The surface this nanobody covered on the bacterial ATP synthase epsilon chain had two parts: a patch of β-strands and loops, and the largely hydrophobic face of a C-terminal helix. Every statement about binding here, like every structure, came from computation rather than experiment.

Target sequence: MKLNVYTPLATVLDGWDVTYLRAEDESGAFGILPGHADFLTALTVSVVTWRDLEGAEHHVAVRGGIFEVRGGEITIATKEAVQSDDLIRLEAEVLSAFRRAQEEDKAARTDAQRLYLAAIRQICCFLRDERGKGARLYE

Starting nanobody: QVQLVETGGGLVQPGGSLRLSCTASGFTDKPFIVTWYRQAPGKQRELVAVIFPRKKIKNYTDSVRGRFTISRDNTKNMVYLQMNSLKPEDTAVYYCNVIFEFSWGQGTQVTVSS

Predicted structure:
Amino acid sequence: MKLNVYTPLATVLDGWDVTYLRAEDESGAFGILPGHADFLTALTVSVVTWRDLEGAEHHVAVRGGIFEVRGGEITIATKEAVQSDDLIRLEAEVLSAFRRAQEEDKAARTDAQRLYLAAIRQICCFLRDERGKGARLYE
Amino acid sequence: QVQLVETGGGLVQPGGSLRLSCTASGFTDKPFIVTWYRQAPGKQRELVAVIFPRKKIKNYTDSVRGRFTISRDNTKNMVYLQMNSLKPEDTAVYYCNVIFEFSWGQGTQVTVSS
């Protein structure tokens, strides 16, 4: 599998090899293995962890966004991302900053925040409504 | 910063067709997730369609599904919205942007009227 991570104006990760990936949505943590069915969800403010072909673990903190698995590729679109080998720093410093920024966006109730949530809902709901080949994560 | 510019709007009769173009201006180094939005007079802006860097991954709001087709040409950094079977309720200013970017250009006016 390949992992791609985008922010609005940058590609943060481009085509990284993945043998296993863990991410988090509103329902909790979930794992992705090679051959996983097509799947789309919305991420929380969380750390995404994956293993490469050598078994080494890698981490990227994300500030919400869209998570999609299709055709053996994993795509994340997020407002902000920070990749680091220092998981302690990601969890202690980066996630704290991301949670503050997310709460500020919610409190501001801007048109941008409304459109952000609408984009997440619309993309996630469209795939579920189309009912592809049993697109549920663990089926 | 990347600025996306919309073109191709106009006046058409119901049932007619238009093709909107979204062209990147300024620096672009990688493909983006691109969204089309529209804003009808007196209404809030709403999402119409989205296309991922891989052209086969795309989605639409229910009211346009089957009538609108979003596509992209990554070699030209262009995204298109083909609008067929246009209805009066499609009348709006149409905007394109990268996903989660909410600084807006002028947009392109689409008017569907007899």

Residues are numbered sequentially along each chain, not by an antibody scheme. Each design was made from, and compared with, the best one so far, called the reference.

## Design 1: N59G and F102G

The first pair of mutations removed two binder side chains: N59 in CDR2, which lay against target F126, and F102 in CDR3, which covered A112, L115 and Y116 on the target helix. Predicted binding was weaker, and the nanobody could not be placed with confidence. Lost packing or extra backbone flexibility could have contributed at either site.

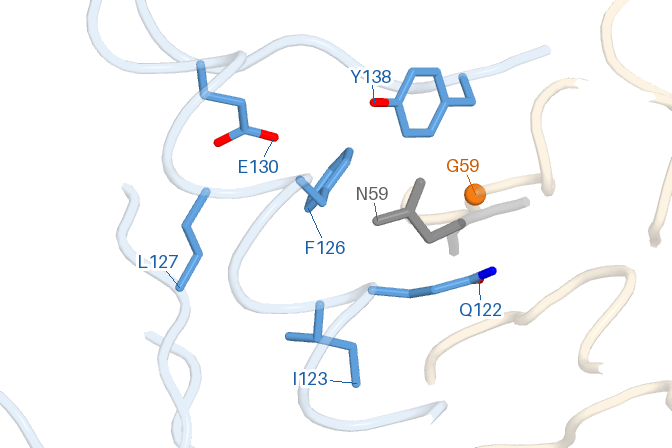
N59G near target Q122, I123 and F126, with the old side chain gray, the new one orange and target residues blue. Each close-up shows one of several predicted models, with close polar atoms joined by dashes; the description keeps to bonds found in a majority of the models.

## Design 2: N59F and F102H

Here a phenyl ring replaced the asparagine beside target F126, and a more polar ring replaced the phenylalanine on the helix. The design came out behind in the prediction. With no reliable pose, neither mutation could be singled out as the cause.

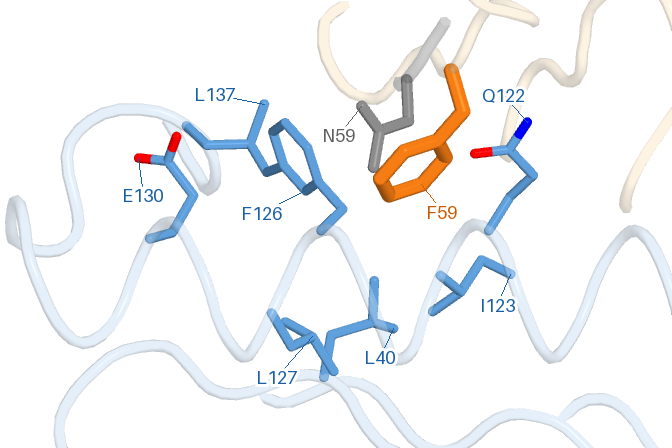
N59F with target L40, Q122, I123 and F126.

## Design 3: I99Y

Binder I99, in CDR3, only grazed target P8, I66 and I123. With tyrosine there, computed binding went down and the binding mode became uncertain. A lightly contacting residue may still have little room around it, and the larger, hydroxyl-bearing ring perhaps did not fit.

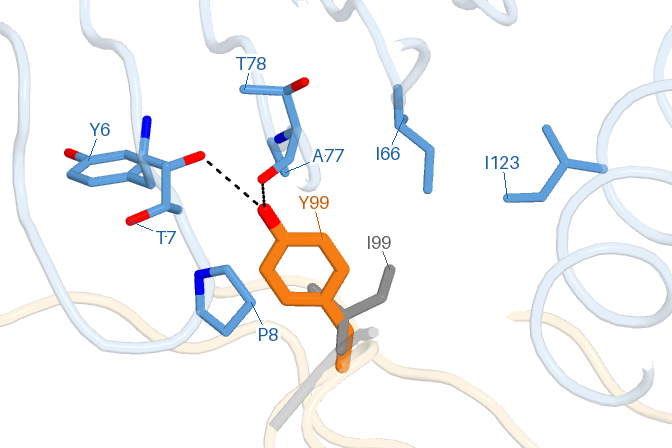
I99Y among target P8, I66, A77 and I123.

## Design 4: P31I and I99P

This design removed a proline from CDR1, where P31 brushed target Y6 and T11, and introduced one at the lightly contacting I99. It was predicted to bind worse and gave no dependable pose. Proline lacks a backbone NH and may have disturbed the base of CDR3, although P31I could have shared the blame.

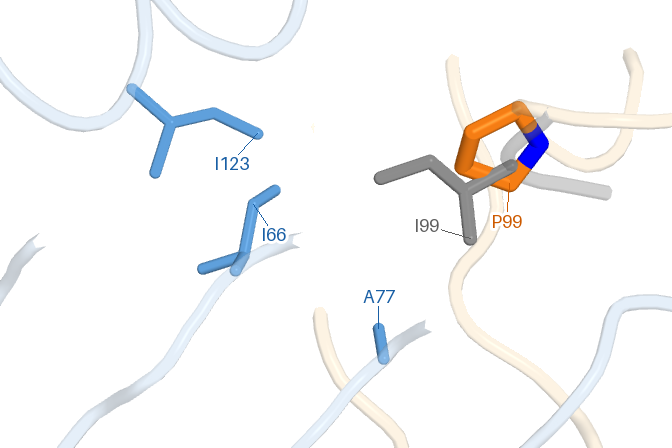
I99P laid onto the earlier design's pose, with target I66, A77 and I123.

## Design 5: F102A

Alanine trimmed away the binder ring that rested on target A112, L115 and Y116. Predicted binding was about the same, and the mutation was not kept.

The nanobody had shifted, however. Its A102 made no consistent contact, while its F52 now met target L40 and I66, and its R54 came near the like-charged target R70. New hydrophobic packing may have offset the loss, so an unchanged outcome need not mean the ring was idle.

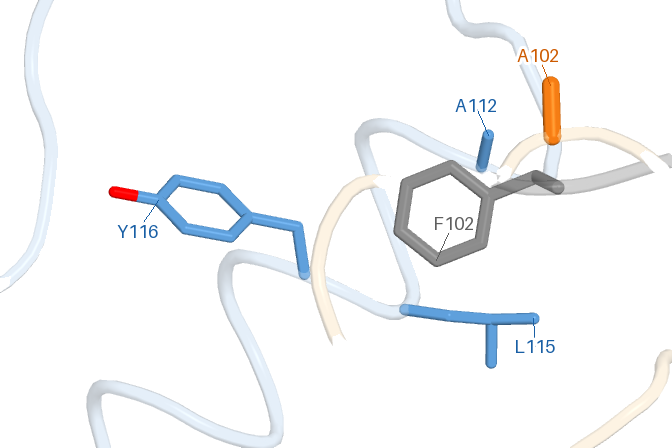
F102A beside target A112, L115 and Y116.

## Design 6: N59W

Binder N59, the neighbour of target F126, was now mutated alone, to tryptophan. The modelled interface deteriorated, leaving no well-defined pose. Since the designs with glycine and phenylalanine here had also lost, a modest polar side chain seemed to suit this position.

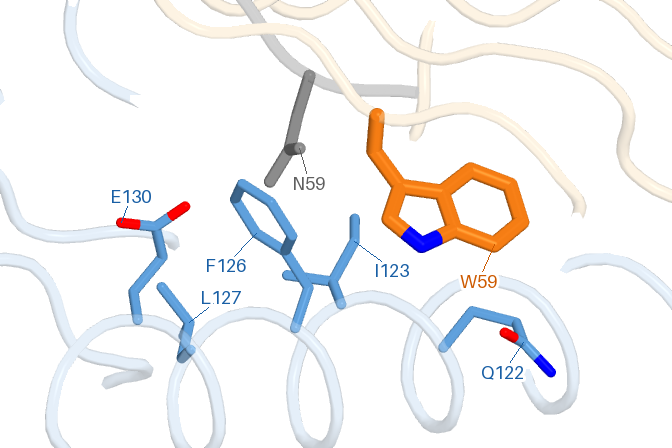
N59W with target Q122, I123, F126 and L127.

## Design 7: K30R and F102D

In CDR1, K30 touched target T11 and formed a salt bridge with target D14. It became arginine, while F102, on the target helix, became aspartate. Computed binding hardly moved, so the starting design remained the reference.

Again the pose shifted. Binder R30 lay against target Y6, and D102 had no stable partner. Binder I33 and F52 picked up target I66 and L40 respectively, and binder R54 approached target R70. As with F102A, repositioning may have compensated for the missing ring.

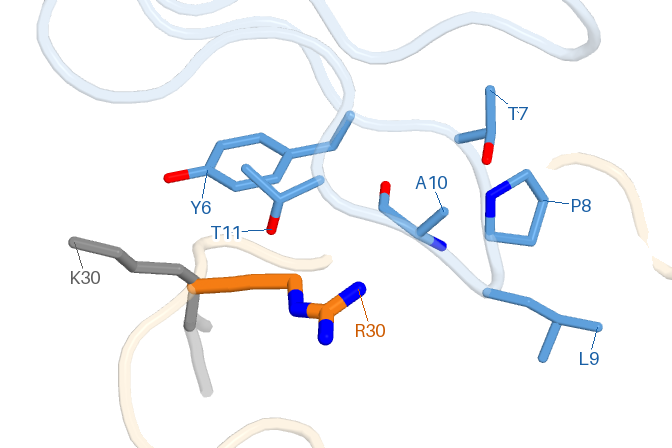
K30R near target Y6 and T11, with the old binder laid onto the new pose.

## Design 8: P31K and K55T

Binder P31 made only glancing contact with target Y6 and T11, and K55 in CDR2 had no regular partner. With lysine and threonine in their places, the design came out ahead in the prediction and became the reference.

K31 packed against target Y6 and formed a salt bridge with D14. T55 rested on target R70, and binder F52 gained contact with target E68. Adding a positive charge near an aspartate and removing one near an arginine both made electrostatic sense, but their contributions could not be separated.

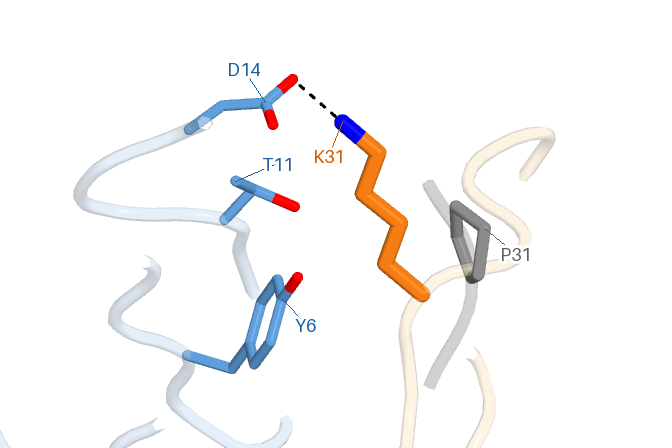
P31K with target Y6, T11 and D14.

## Design 9: F100Y

In the new reference, F100 of CDR3 was wedged between target G65, I66, A77, T78 and K79 and the helix residues Y116 and I120. Tyrosine added just a hydroxyl. Predicted binding was far weaker, and no convincing pose remained. The pocket probably had no room for the oxygen, or no hydrogen-bond partner to repay its burial.

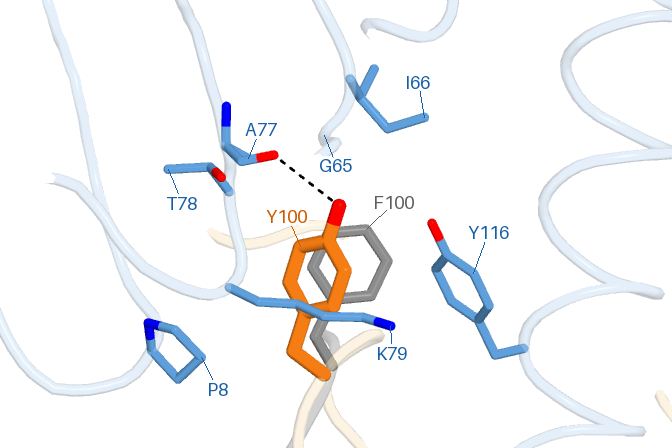
F100Y among target G65, I66, A77, T78, K79 and Y116.

## Design 10: F32K

Binder F32, in CDR1, lay against target P8 in the reference. Swapping it for lysine improved the modelled interface greatly, and this design became the reference, carrying P31K and K55T with it.

K32 packed against target Y6, and the neighbouring binder I33 gained a backbone hydrogen bond to the same residue. The lysine formed no salt bridge, so the benefit more likely came from CDR1 seating better along the target strand than from charge pairing.

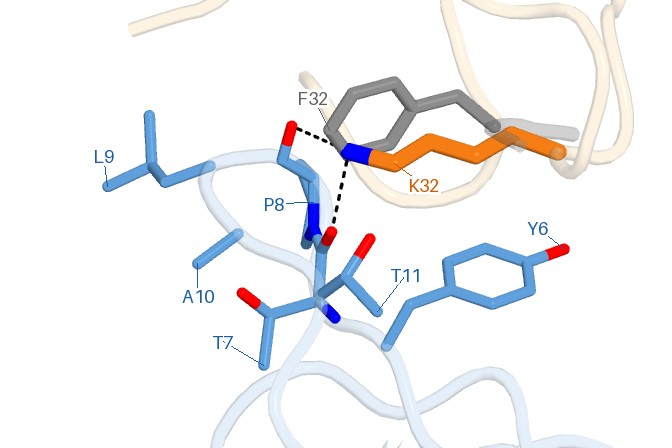
F32K beside the target segment from Y6 to T11.

## Design 11: I33F and I99L

Two binder isoleucines changed: I33, whose backbone bonded to target Y6, and I99, in loose contact with target Y6, P8, I66, A77, A119 and I123. The result was predicted to bind worse.

F33 now touched target A77 instead of bonding to Y6, and L99 remained lightly engaged. Binder N59 lost its hydrogen bond to the backbone of target Q122 but reached I123, and binder R54 paired with target D14. The lost hydrogen bonds may have outweighed these gains, though neither mutation was tested alone.

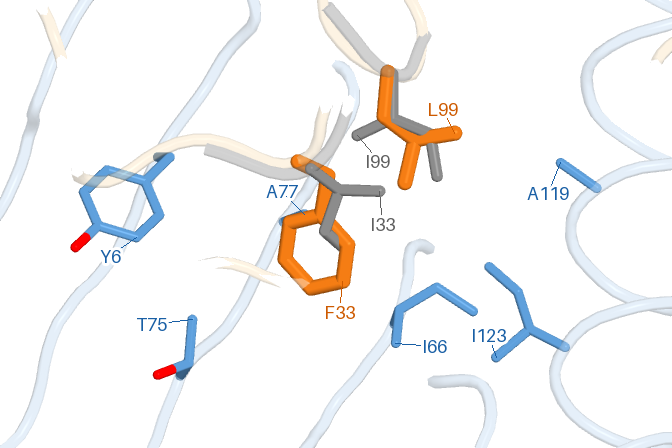
I33F and I99L with target Y6, I66, A77, A119 and I123.

## Design 12: F102D

Aspartate again replaced the ring on target A112, L115 and Y116, this time as the only change to the current reference. Computed binding dropped sharply.

D102 formed a salt bridge with target K79, and the binder added packing on target Y6 and P8, but apparently none of this replaced the hydrophobic cover on the helix. The same mutation had been tolerated in design 7, perhaps because that background allowed a compensating shift in pose.

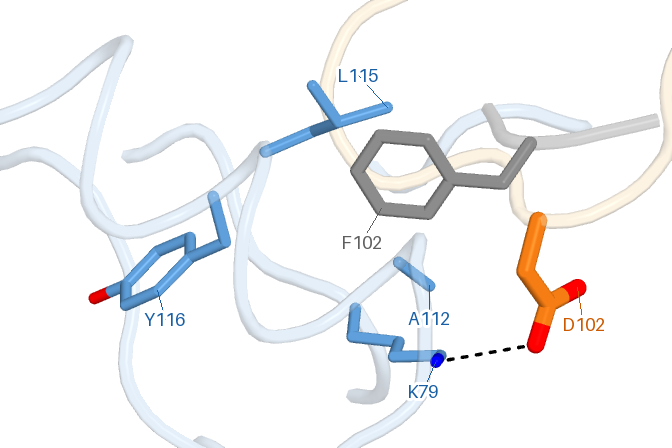
F102D with target K79, A112, L115 and Y116.

## Design 13: I57R and F102D

The same replacement of the helix-facing F102 was combined with arginine at I57, a CDR2 residue that skimmed target E68. This design fell far behind in the prediction.

R57 formed a salt bridge with target E68 but also sat close to the positive R70, while D102 touched only target A112. F102D had been very costly alone, and the arginine did not rescue it, possibly because attraction and repulsion came together.

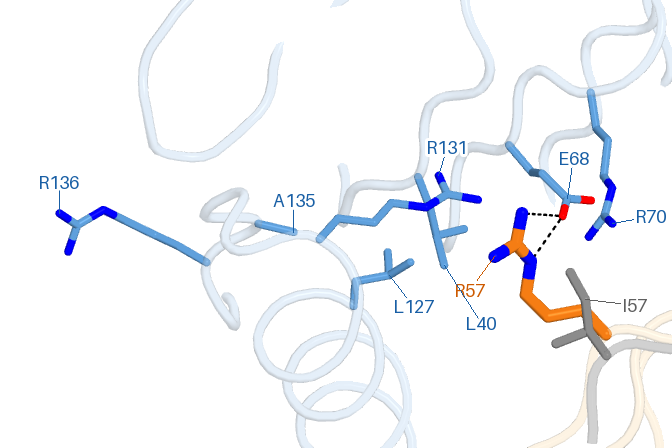
I57R near target L40, E68 and R70.

## Design 14: K56G

Binder K56, in CDR2, had no lasting contact with the target. With glycine there, the design was predicted to bind much worse.

G56 only brushed target R70, but the effects spread. Binder V50, T55 and F102 lost their packing on target I123, R70 and Y116 respectively, while new contacts appeared with target I66, A118 and E68. Glycine may have loosened CDR2 and altered how the whole nanobody sat.

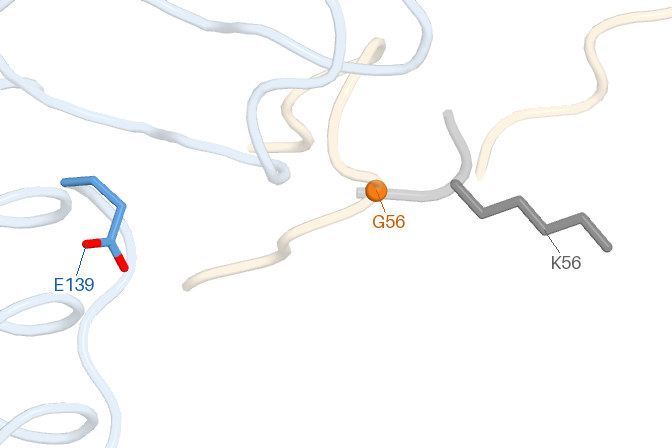
K56G with target E139.

## Design 15: K56H and K58V

Two CDR2 lysines, neither in steady contact with the target, became histidine and valine. Predicted binding was essentially unchanged, and the reference stood. Neither new side chain engaged the target. The tolerance of histidine suggested that the trouble with K56G lay in glycine's flexibility more than in the lost charge.

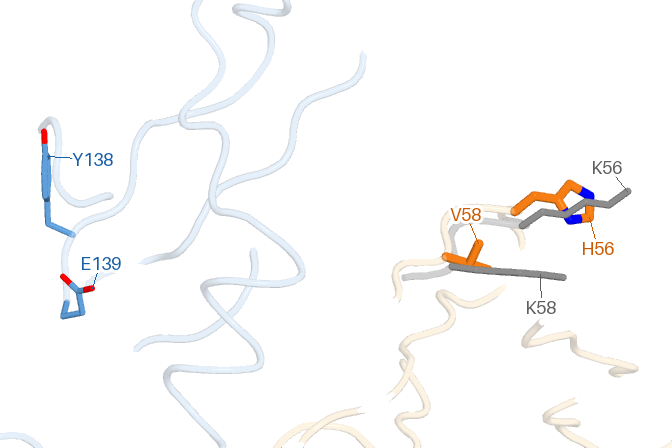
K56H and K58V with target Y138 and E139.

## What the predictions favored

The best overall was design 10, carrying P31K, F32K and K55T. It was predicted to bind far better than the starting nanobody, with moderate confidence in the modelled interface.

Final nanobody: QVQLVETGGGLVQPGGSLRLSCTASGFTDKKKIVTWYRQAPGKQRELVAVIFPRTKIKNYTDSVRGRFTISRDNTKNMVYLQMNSLKPEDTAVYYCNVIFEFSWGQGTQVTVSS

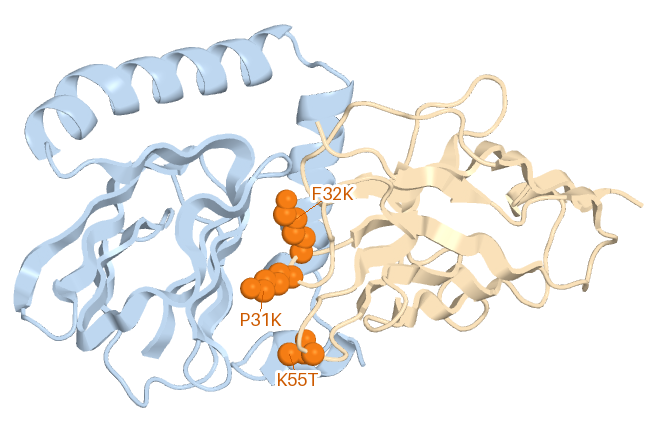
The final complex, with the target pale blue, the binder pale orange and the side chains from P31K, F32K and K55T as orange spheres.

The predictions favored a hydrophobic centre, with binder F100 between the strands and helix and F102 over target A112, L115 and Y116. The framework residues Y37, R45, L47 and W104 also lined the helix, although they were never varied.

Around that centre, polar residues were favored. In CDR1, K31 paired with target D14, while K32 and the I33 backbone held target Y6. In CDR2, a neutral T55 sat against target R70, R54 paired with target E73, and N59 hydrogen-bonded to target Q122, with V50 and F52 adding packing on target I123.

The changes to avoid, by these predictions, were a hydroxyl on binder F100, an acid at 102 in the final pose, glycine at 56 and a bulky ring at 59. I99 was also best left alone, since every design that changed it fell behind despite its slight contact with the target.